The target, a putative Se/S carrier protein-like domain-containing protein from Bacillota: MEQEYILSFSSFYKAAYAEDMLEESGIRSTMKKLPPELIRSCGTGLYLRSSDIEEVLRVLDNKQIVPLGVFRIKREGKNRKSYIRVR

The starting binder, a nanobody (VHH) of 124 residues: QVQLVETGGGLVQPGGSLRLSCAASGFEVEFRPVGWARQVPGKGLEWVSYIDPDGDTNYQSSVKGRFTISRDNAKSTVYLQMNSLKPEDTAVYYCARPRFFFADPLSLSPKFYWGQGTQVTVSS

Predicted complex (target, then binder):
Amino acid sequence: MEQEYILSFSSFYKAAYAEDMLEESGIRSTMKKLPPELIRSCGTGLYLRSSDIEEVLRVLDNKQIVPLGVFRIKREGKNRKSYIRVR
Amino acid sequence: QVQLVETGGGLVQPGGSLRLSCAASGFEVEFRPVGWARQVPGKGLEWVSYIDPDGDTNYQSSVKGRFTISRDNAKSTVYLQMNSLKPEDTAVYYCARPRFFFADPLSLSPKFYWGQGTQVTVSS
């Protein structure tokens, strides 16, 4: 089953590079502003849907890209979201 | 999925104006260069204009001063205002976005996501 994830990065350019590497591997992701509660240094991250987040992370690791954080989006009603850190 | 949908084409007399719209989905227009290319009958594709993430604009010399590109991030839409239209502006106009943020010097195709295009005809 597909889940929604947010990947955070230490800089905008790392997020952009990660997006390109995922695109090269056929994995869709979208650069968007992070929710305020997830911002540590860069306010931009990658949003994606995956049924196998470990495969996504392995693709990035093969390109020497390690996200600052990996969060699963949990929807809890009308407009409520929570974020579960999974890395 | 990245999607680009053009509207606003049509038939217009020389000297007239049109405004093209490109509705974008699957990405945020403020994080990618987005622009317009045109397919002139009997010729290949040529660049017309693009707008960078920083808001900087670029134009082909033949349209500079007549065309204006802009974007509305909240509406996920890029516009091309075309003034003082000439018969040589007759083309199918495509909205386009690079596939990659950083250039790949070895990749020539596919290089861009493209819309379906909108016909602009400038004729008496």
């Amino acid at each position: 089953m597909e889940q929604e994830y947010i990947l955070s990065f230490s800089s905008f350019y790392k997020a952009a590079y990660a997006e390109d590497m995922l695109e090269e591997s056929g994995i869709r992701s979208t650069m968007k502003k992070l929710p305020p509660e997830l911002i540590r240094s860069c306010g931009t991250g990658l949003y994606l849907r995956s049924s196998d987040i470990e495969e996504v992370l392995r693709v990035l690791d093969n390109k020497q890209i390690v996200p600052l954080g990996v969060f699963r989006i949990k929807r809890e009603g009308k407009n409520r979201k929570s974020y579960i850190r999974v890395r | 999925q990245v999607q680009l949908v053009e509207t606003g084409g049509g038939l217009v007399q020389p000297g007239g104006s049109l405004r093209l719209s490109c509705a974008a989905s699957g990405f945020e227009v403020e994080f990618r260069p987005v622009g317009w290319a045109r397919q002139v009958p009997g010729k290949g594709l040529e660049w017309v204009s693009y707008i960078d993430p920083d808001g900087d604009t670029n134009y082909q010399s033949s349209v500079k001063g007549r065309f204006t590109i802009s974007r509305d991030n909240a509406k996920s839409t890029v516009y091309l205002q075309m003034n003082s239209l000439k018969p040589e502006d007759t083309a199918v106009y495509y909205c386009a976005r690079p596939r990659f943020f950083f250039a790949d010097p070895l990749s020539l195709s596919p290089k861009f996501y493209w819309g379906q295009g909108t016909q602009v005809t400038v004729s008496s």

The site on the target had two parts. A helical face carried a largely hydrophobic patch (Phe12, Tyr13, Ala16, Tyr17) beside an acidic cluster (Glu19, Asp20, Glu23, Glu24), and neighbouring strands contributed Thr30 through Lys33 and Thr44. The binder's CDR3 loop lay against the helical face, while its CDR1 loop reached both helix and strands. Residues are numbered sequentially along each chain, without an antibody numbering scheme.

All structures and outcomes here are predictions from a structural model, plausible but untested by experiment. Each step made one edit to the best design so far, called the incumbent, and was judged against it.

The first step, Arg99→Asp in CDR3, reduced predicted binding. The arginine had rested against the target's Glu23 and formed a salt bridge with it, whereas the aspartate variant could not be placed reliably on the target. Reversing the charge probably turned an attraction into a repulsion between carboxylates, and Arg99 was kept.

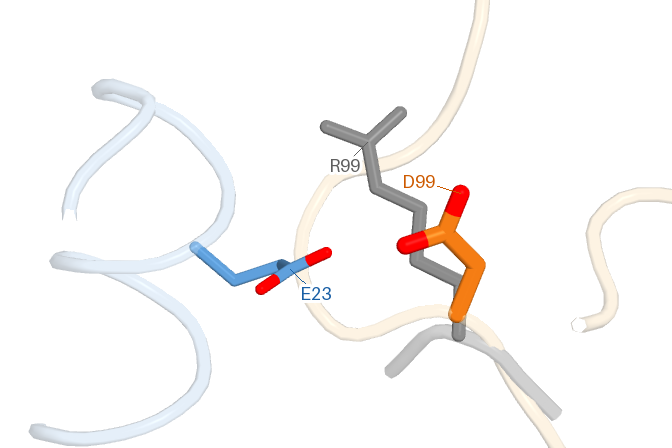
Arg99→Asp laid onto the earlier pose near target Glu23, with the old side chain in gray, the new one in orange and target residues in blue. Here and below, any dashes link polar atoms that lie close in one sampled model; the discussion ignores those that don't recur across predictions.

Phe102→Arg, also in CDR3, came out behind in the prediction. The phenyl ring had sat against the target's Tyr13, Ala16 and Tyr17, while its backbone hydrogen-bonded to Asp20. With arginine, no dependable binding arrangement emerged. Despite the acids nearby, this side chain faced a mostly nonpolar surface, where burying a charge would likely be costly.

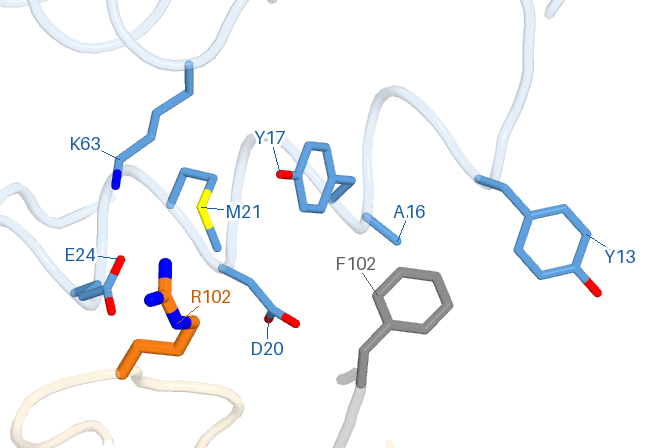
Phe102→Arg laid onto the earlier pose, with target residues including Tyr13, Ala16, Tyr17 and Asp20.

With Gly26→Tyr in CDR1, predicted binding was essentially unchanged. The backbone hydrogen bond to the target's Thr30 survived, as a main-chain interaction can when the side chain is swapped. The ring found no steady contact of its own, and the binder's Glu28 lost its contact with the target's Lys32 at no evident net cost. The incumbent stayed.

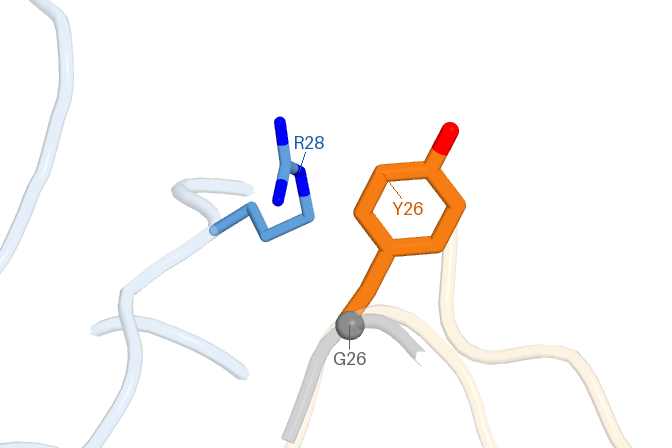
Gly26→Tyr, shown with target Arg28.

Phe31→Asn in CDR1 came out about level with the incumbent. Phenylalanine had nestled among the target's Phe12, Met31, Lys32 and Thr44. The smaller asparagine still touched Phe12 and Met31, and it added a hydrogen bond to the backbone of Met31. That polar bond may have offset the lost packing, but the edit was not carried forward.

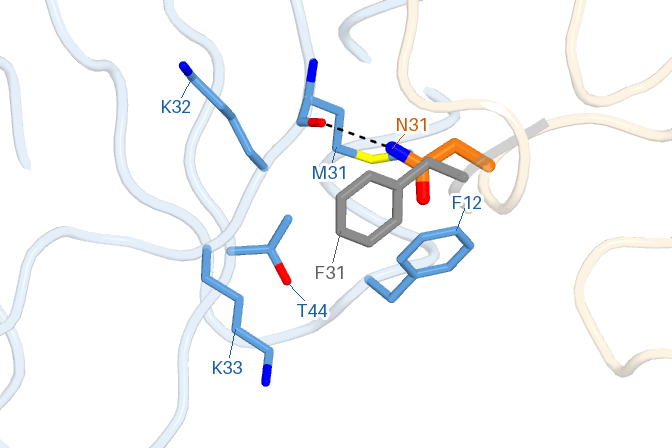
Phe31→Asn among target Phe12, Met31, Lys32, Lys33 and Thr44.

The next step, Tyr113→Phe in CDR3, made no clear difference in silico. Removing the hydroxyl removed a hydrogen bond to the target's Glu23, and the remaining ring only grazed that residue. The bond was apparently worth little, perhaps because water can satisfy such groups about equally well. Tyr113 remained in the incumbent.

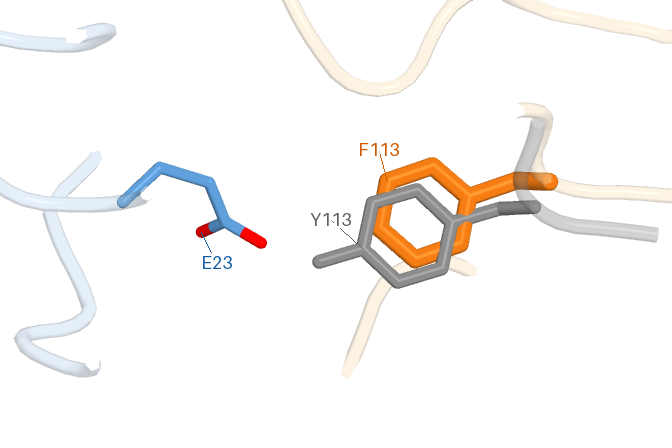
Tyr113→Phe beside target Glu23.

Phe102→Asp underperformed in silico. In place of a ring seated on the target's Tyr13, Ala16 and Tyr17, there was a short carboxylate, and the binder's position became uncertain. Repulsion from the target's Asp20 may have contributed. Since both charges had now fared poorly here, however, the simpler inference was that the patch favored a nonpolar partner.

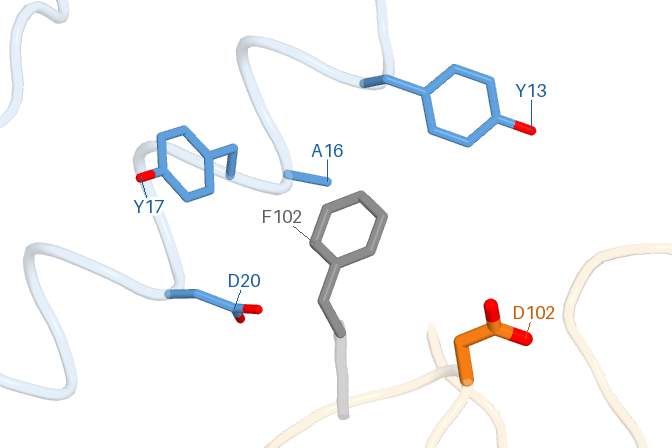
Phe102→Asp laid onto the earlier pose, with target Tyr13, Ala16, Tyr17 and Asp20.

Arg99→Asn gave what was expected to be a weaker binder. A short, neutral amide could not reproduce arginine's salt bridge to the target's Glu23, and the model found no convincing complex. Together with the aspartate result, this suggested that avoiding repulsion was not enough: the position seemed to need arginine's positive charge, its reach, or both.

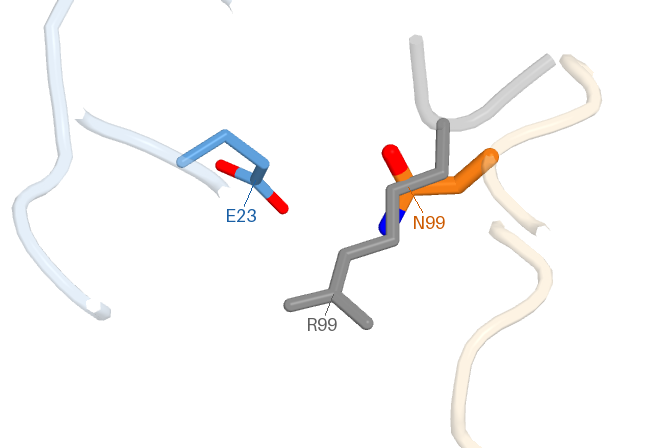
Arg99→Asn laid onto the earlier pose, near target Glu23.

Pro110→Gly in CDR3 came out far ahead in the prediction. Neither residue made a steady contact with the target, so the contacts did not explain the gain. Proline restricts the backbone, whereas glycine allows it unusual freedom, and one possibility was that the loop could now present its contacting residues with less strain. This variant became the incumbent.

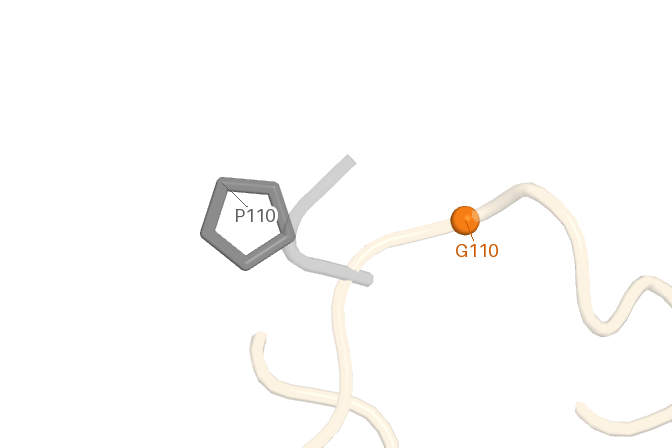
Pro110→Gly, with the old binder laid onto the new pose and no target residue close enough to draw.

On that background, Phe101→Met in CDR3 sharply reduced predicted binding. The ring had lain against the target's Phe12, Tyr13 and Ala16, with a backbone hydrogen bond to Asp20. The methionine variant had no well-defined place on the target. Methionine is hydrophobic but slender and flexible, and probably could not replace a flat, rigid ring among aromatic neighbours.

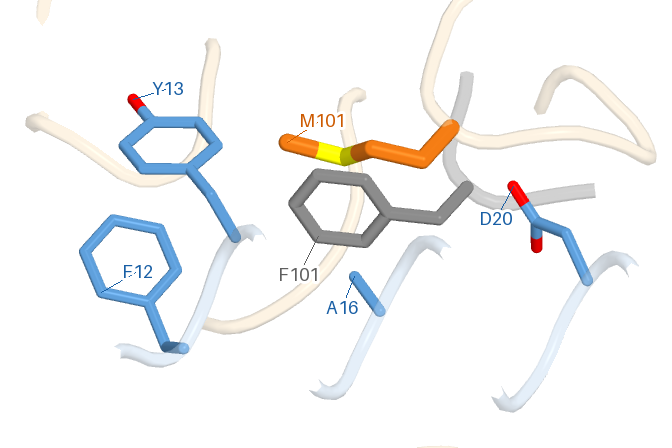
Phe101→Met with target Phe12, Tyr13, Ala16 and Asp20.

Arg32→Ser in CDR1 fell far behind in the prediction. Arginine had formed salt bridges with the target's Glu19 and Asp20, and without it the modelled complex was unreliable. Serine can donate a hydrogen bond, but it carries no charge and was presumably too short to engage those acids.

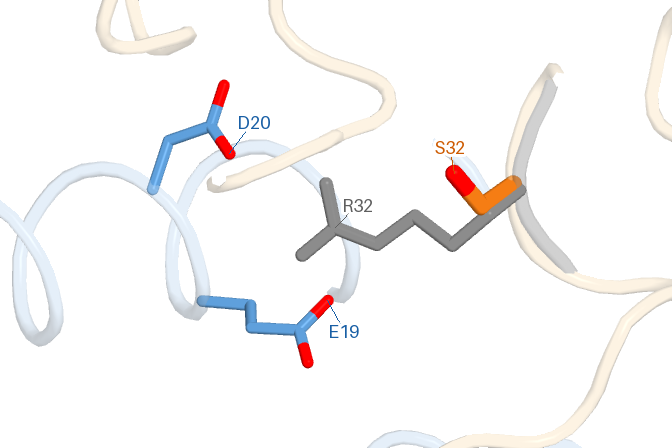
Arg32→Ser laid onto the earlier pose, with target Glu19 and Asp20.

Arg32→Thr was expected to make a much weaker binder. Threonine offered a methyl group more than serine, yet nothing to replace the salt bridges to the target's Glu19 and Asp20, and again no trustworthy arrangement appeared. Both results pointed to a need for a long, positively charged side chain, and Arg32 stayed.

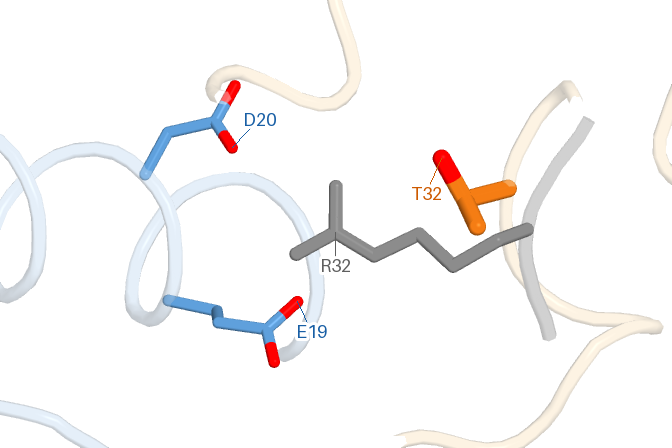
Arg32→Thr near target Glu19 and Asp20.

Phe31→Trp underperformed in silico by a wide margin. Phenylalanine had fitted between the target's Phe12 and the strand residues Met31, Lys32 and Thr44, but the tryptophan variant could not be positioned with confidence. The larger indole may have overfilled this space. A size limit would also fit the tolerance of asparagine, although that edit was made on an earlier incumbent.

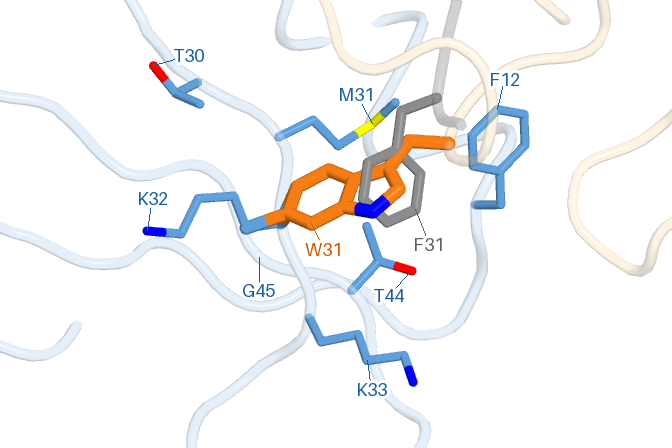
Phe31→Trp among target residues including Phe12, Met31, Lys32, Lys33 and Thr44.

After Phe101→Leu, predicted binding was greatly reduced. The ring's fit against the target's Phe12, Tyr13 and Ala16 gave way to an ill-defined complex. Branched leucine, like unbranched methionine, preserved hydrophobicity without preserving the outcome, so aromatic shape was probably what mattered. Phe101 was retained.

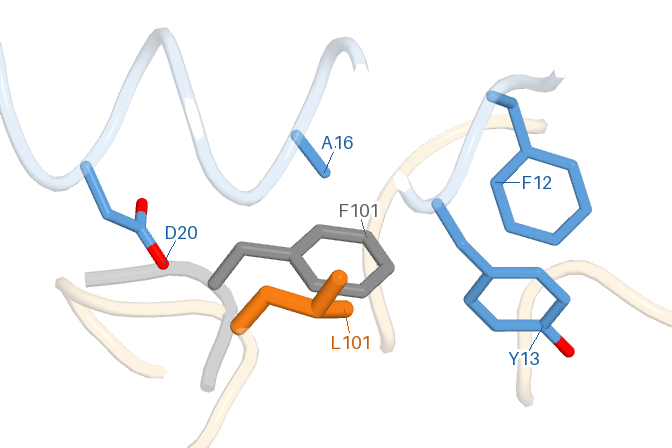
Phe101→Leu with target Phe12, Tyr13, Ala16 and Asp20.

Phe100→Tyr in CDR3 left predicted binding about where it was. Either ring lay along the target's Asp20, Glu23 and Glu24, a reminder that acidic residues also offer carbon surface for packing. The added hydroxyl gained no steady hydrogen bond, which may be why it changed so little. The incumbent kept phenylalanine.

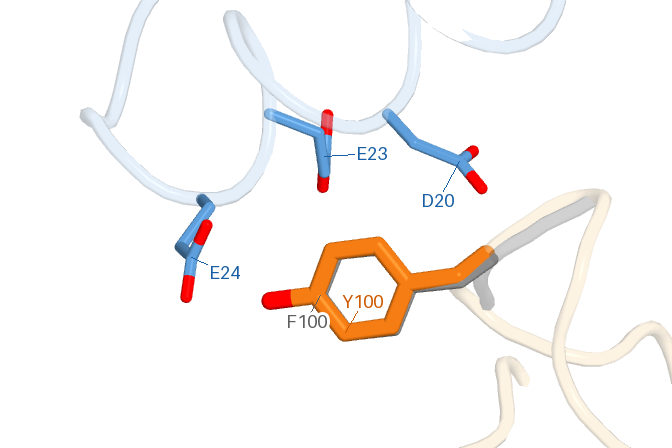
Phe100→Tyr alongside target Asp20, Glu23 and Glu24.

Leu106→Arg in CDR3 outperformed the incumbent in silico. The position had no lasting contact with the target before or after, so any explanation was tentative. An extra positive charge might have complemented the acidic site from a distance, or a polar side chain might have suited the loop better. Arg106 was carried forward with Gly110.

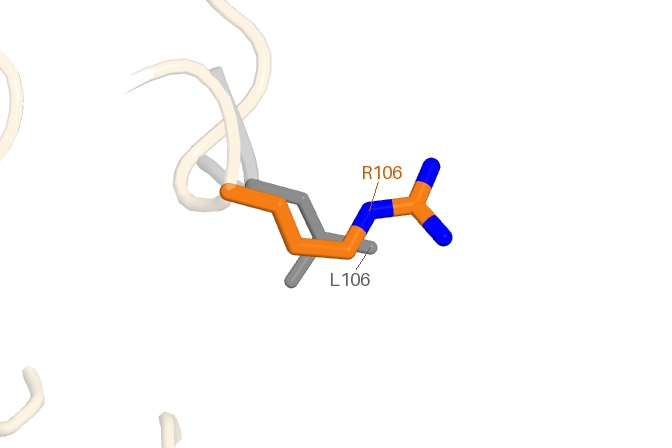
Leu106→Arg, with no target residue near enough to be shown.

Tyr113→His improved predicted binding. The hydrogen bond to the target's Glu23 disappeared and histidine made no steady contact in its place, while the binder's Phe31 gained a contact with the target's Lys33. Losing the bond was unlikely to be the cause, since phenylalanine had earlier lost it without benefit. A subtle shift in how the binder sat was possible, though unproven. The edit was kept.

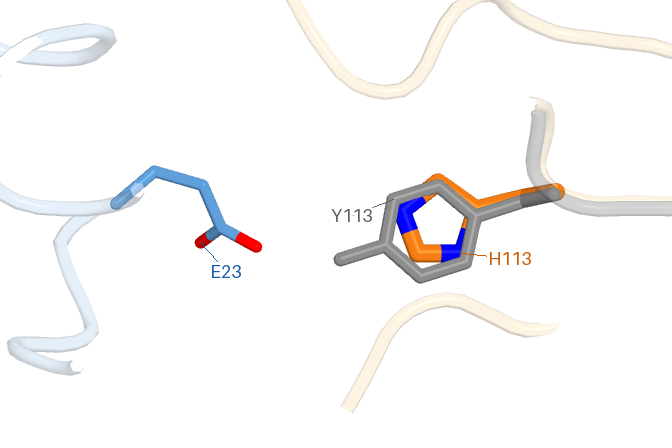
Tyr113→His, shown with target Glu23.

The best design overall carried Leu106→Arg/Pro110→Gly/Tyr113→His: QVQLVETGGGLVQPGGSLRLSCAASGFEVEFRPVGWARQVPGKGLEWVSYIDPDGDTNYQSSVKGRFTISRDNAKSTVYLQMNSLKPEDTAVYYCARPRFFFADPRSLSGKFHWGQGTQVTVSS

It was expected to be a far stronger binder than the starting design, and its interface was modelled with confidence.

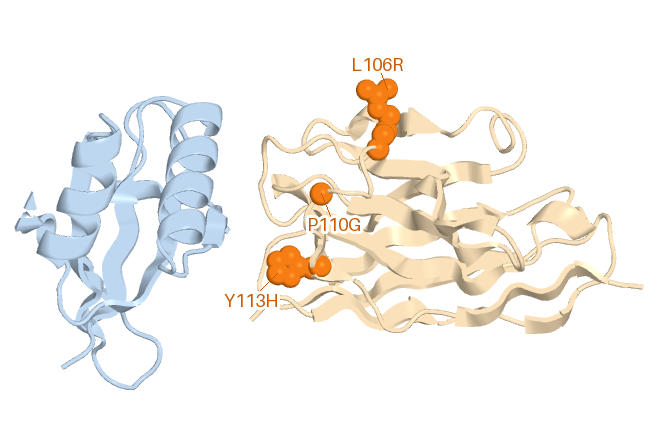
The whole final complex, with the target in pale blue, the binder in pale orange and the side chains that differ from the start as orange spheres.

For this target, the predictions favored aromatic rings on the hydrophobic patch and arginines at the acidic cluster. The binder's Phe101 and Phe102 together covered the target's Phe12, Tyr13, Ala16 and Tyr17, with their backbones hydrogen-bonded to Asp20. In the final design, the binder's Arg32 paired with the target's Glu19, and its Arg99 with Glu23. The substitutions to avoid were aliphatic side chains at binder position 101, either charge at 102, and short neutral residues in place of either arginine, as well as an acid at 99.

Other binder positions allowed more choice. Position 31 accepted phenylalanine or asparagine against the strands but not tryptophan, position 100 accepted phenylalanine or tyrosine, and position 26 gained nothing from a ring. Finally, the predictions favored Arg106, Gly110 and His113 in CDR3, although none steadily touched the target, so the loop residues around the contacts deserved attention along with the contacts themselves.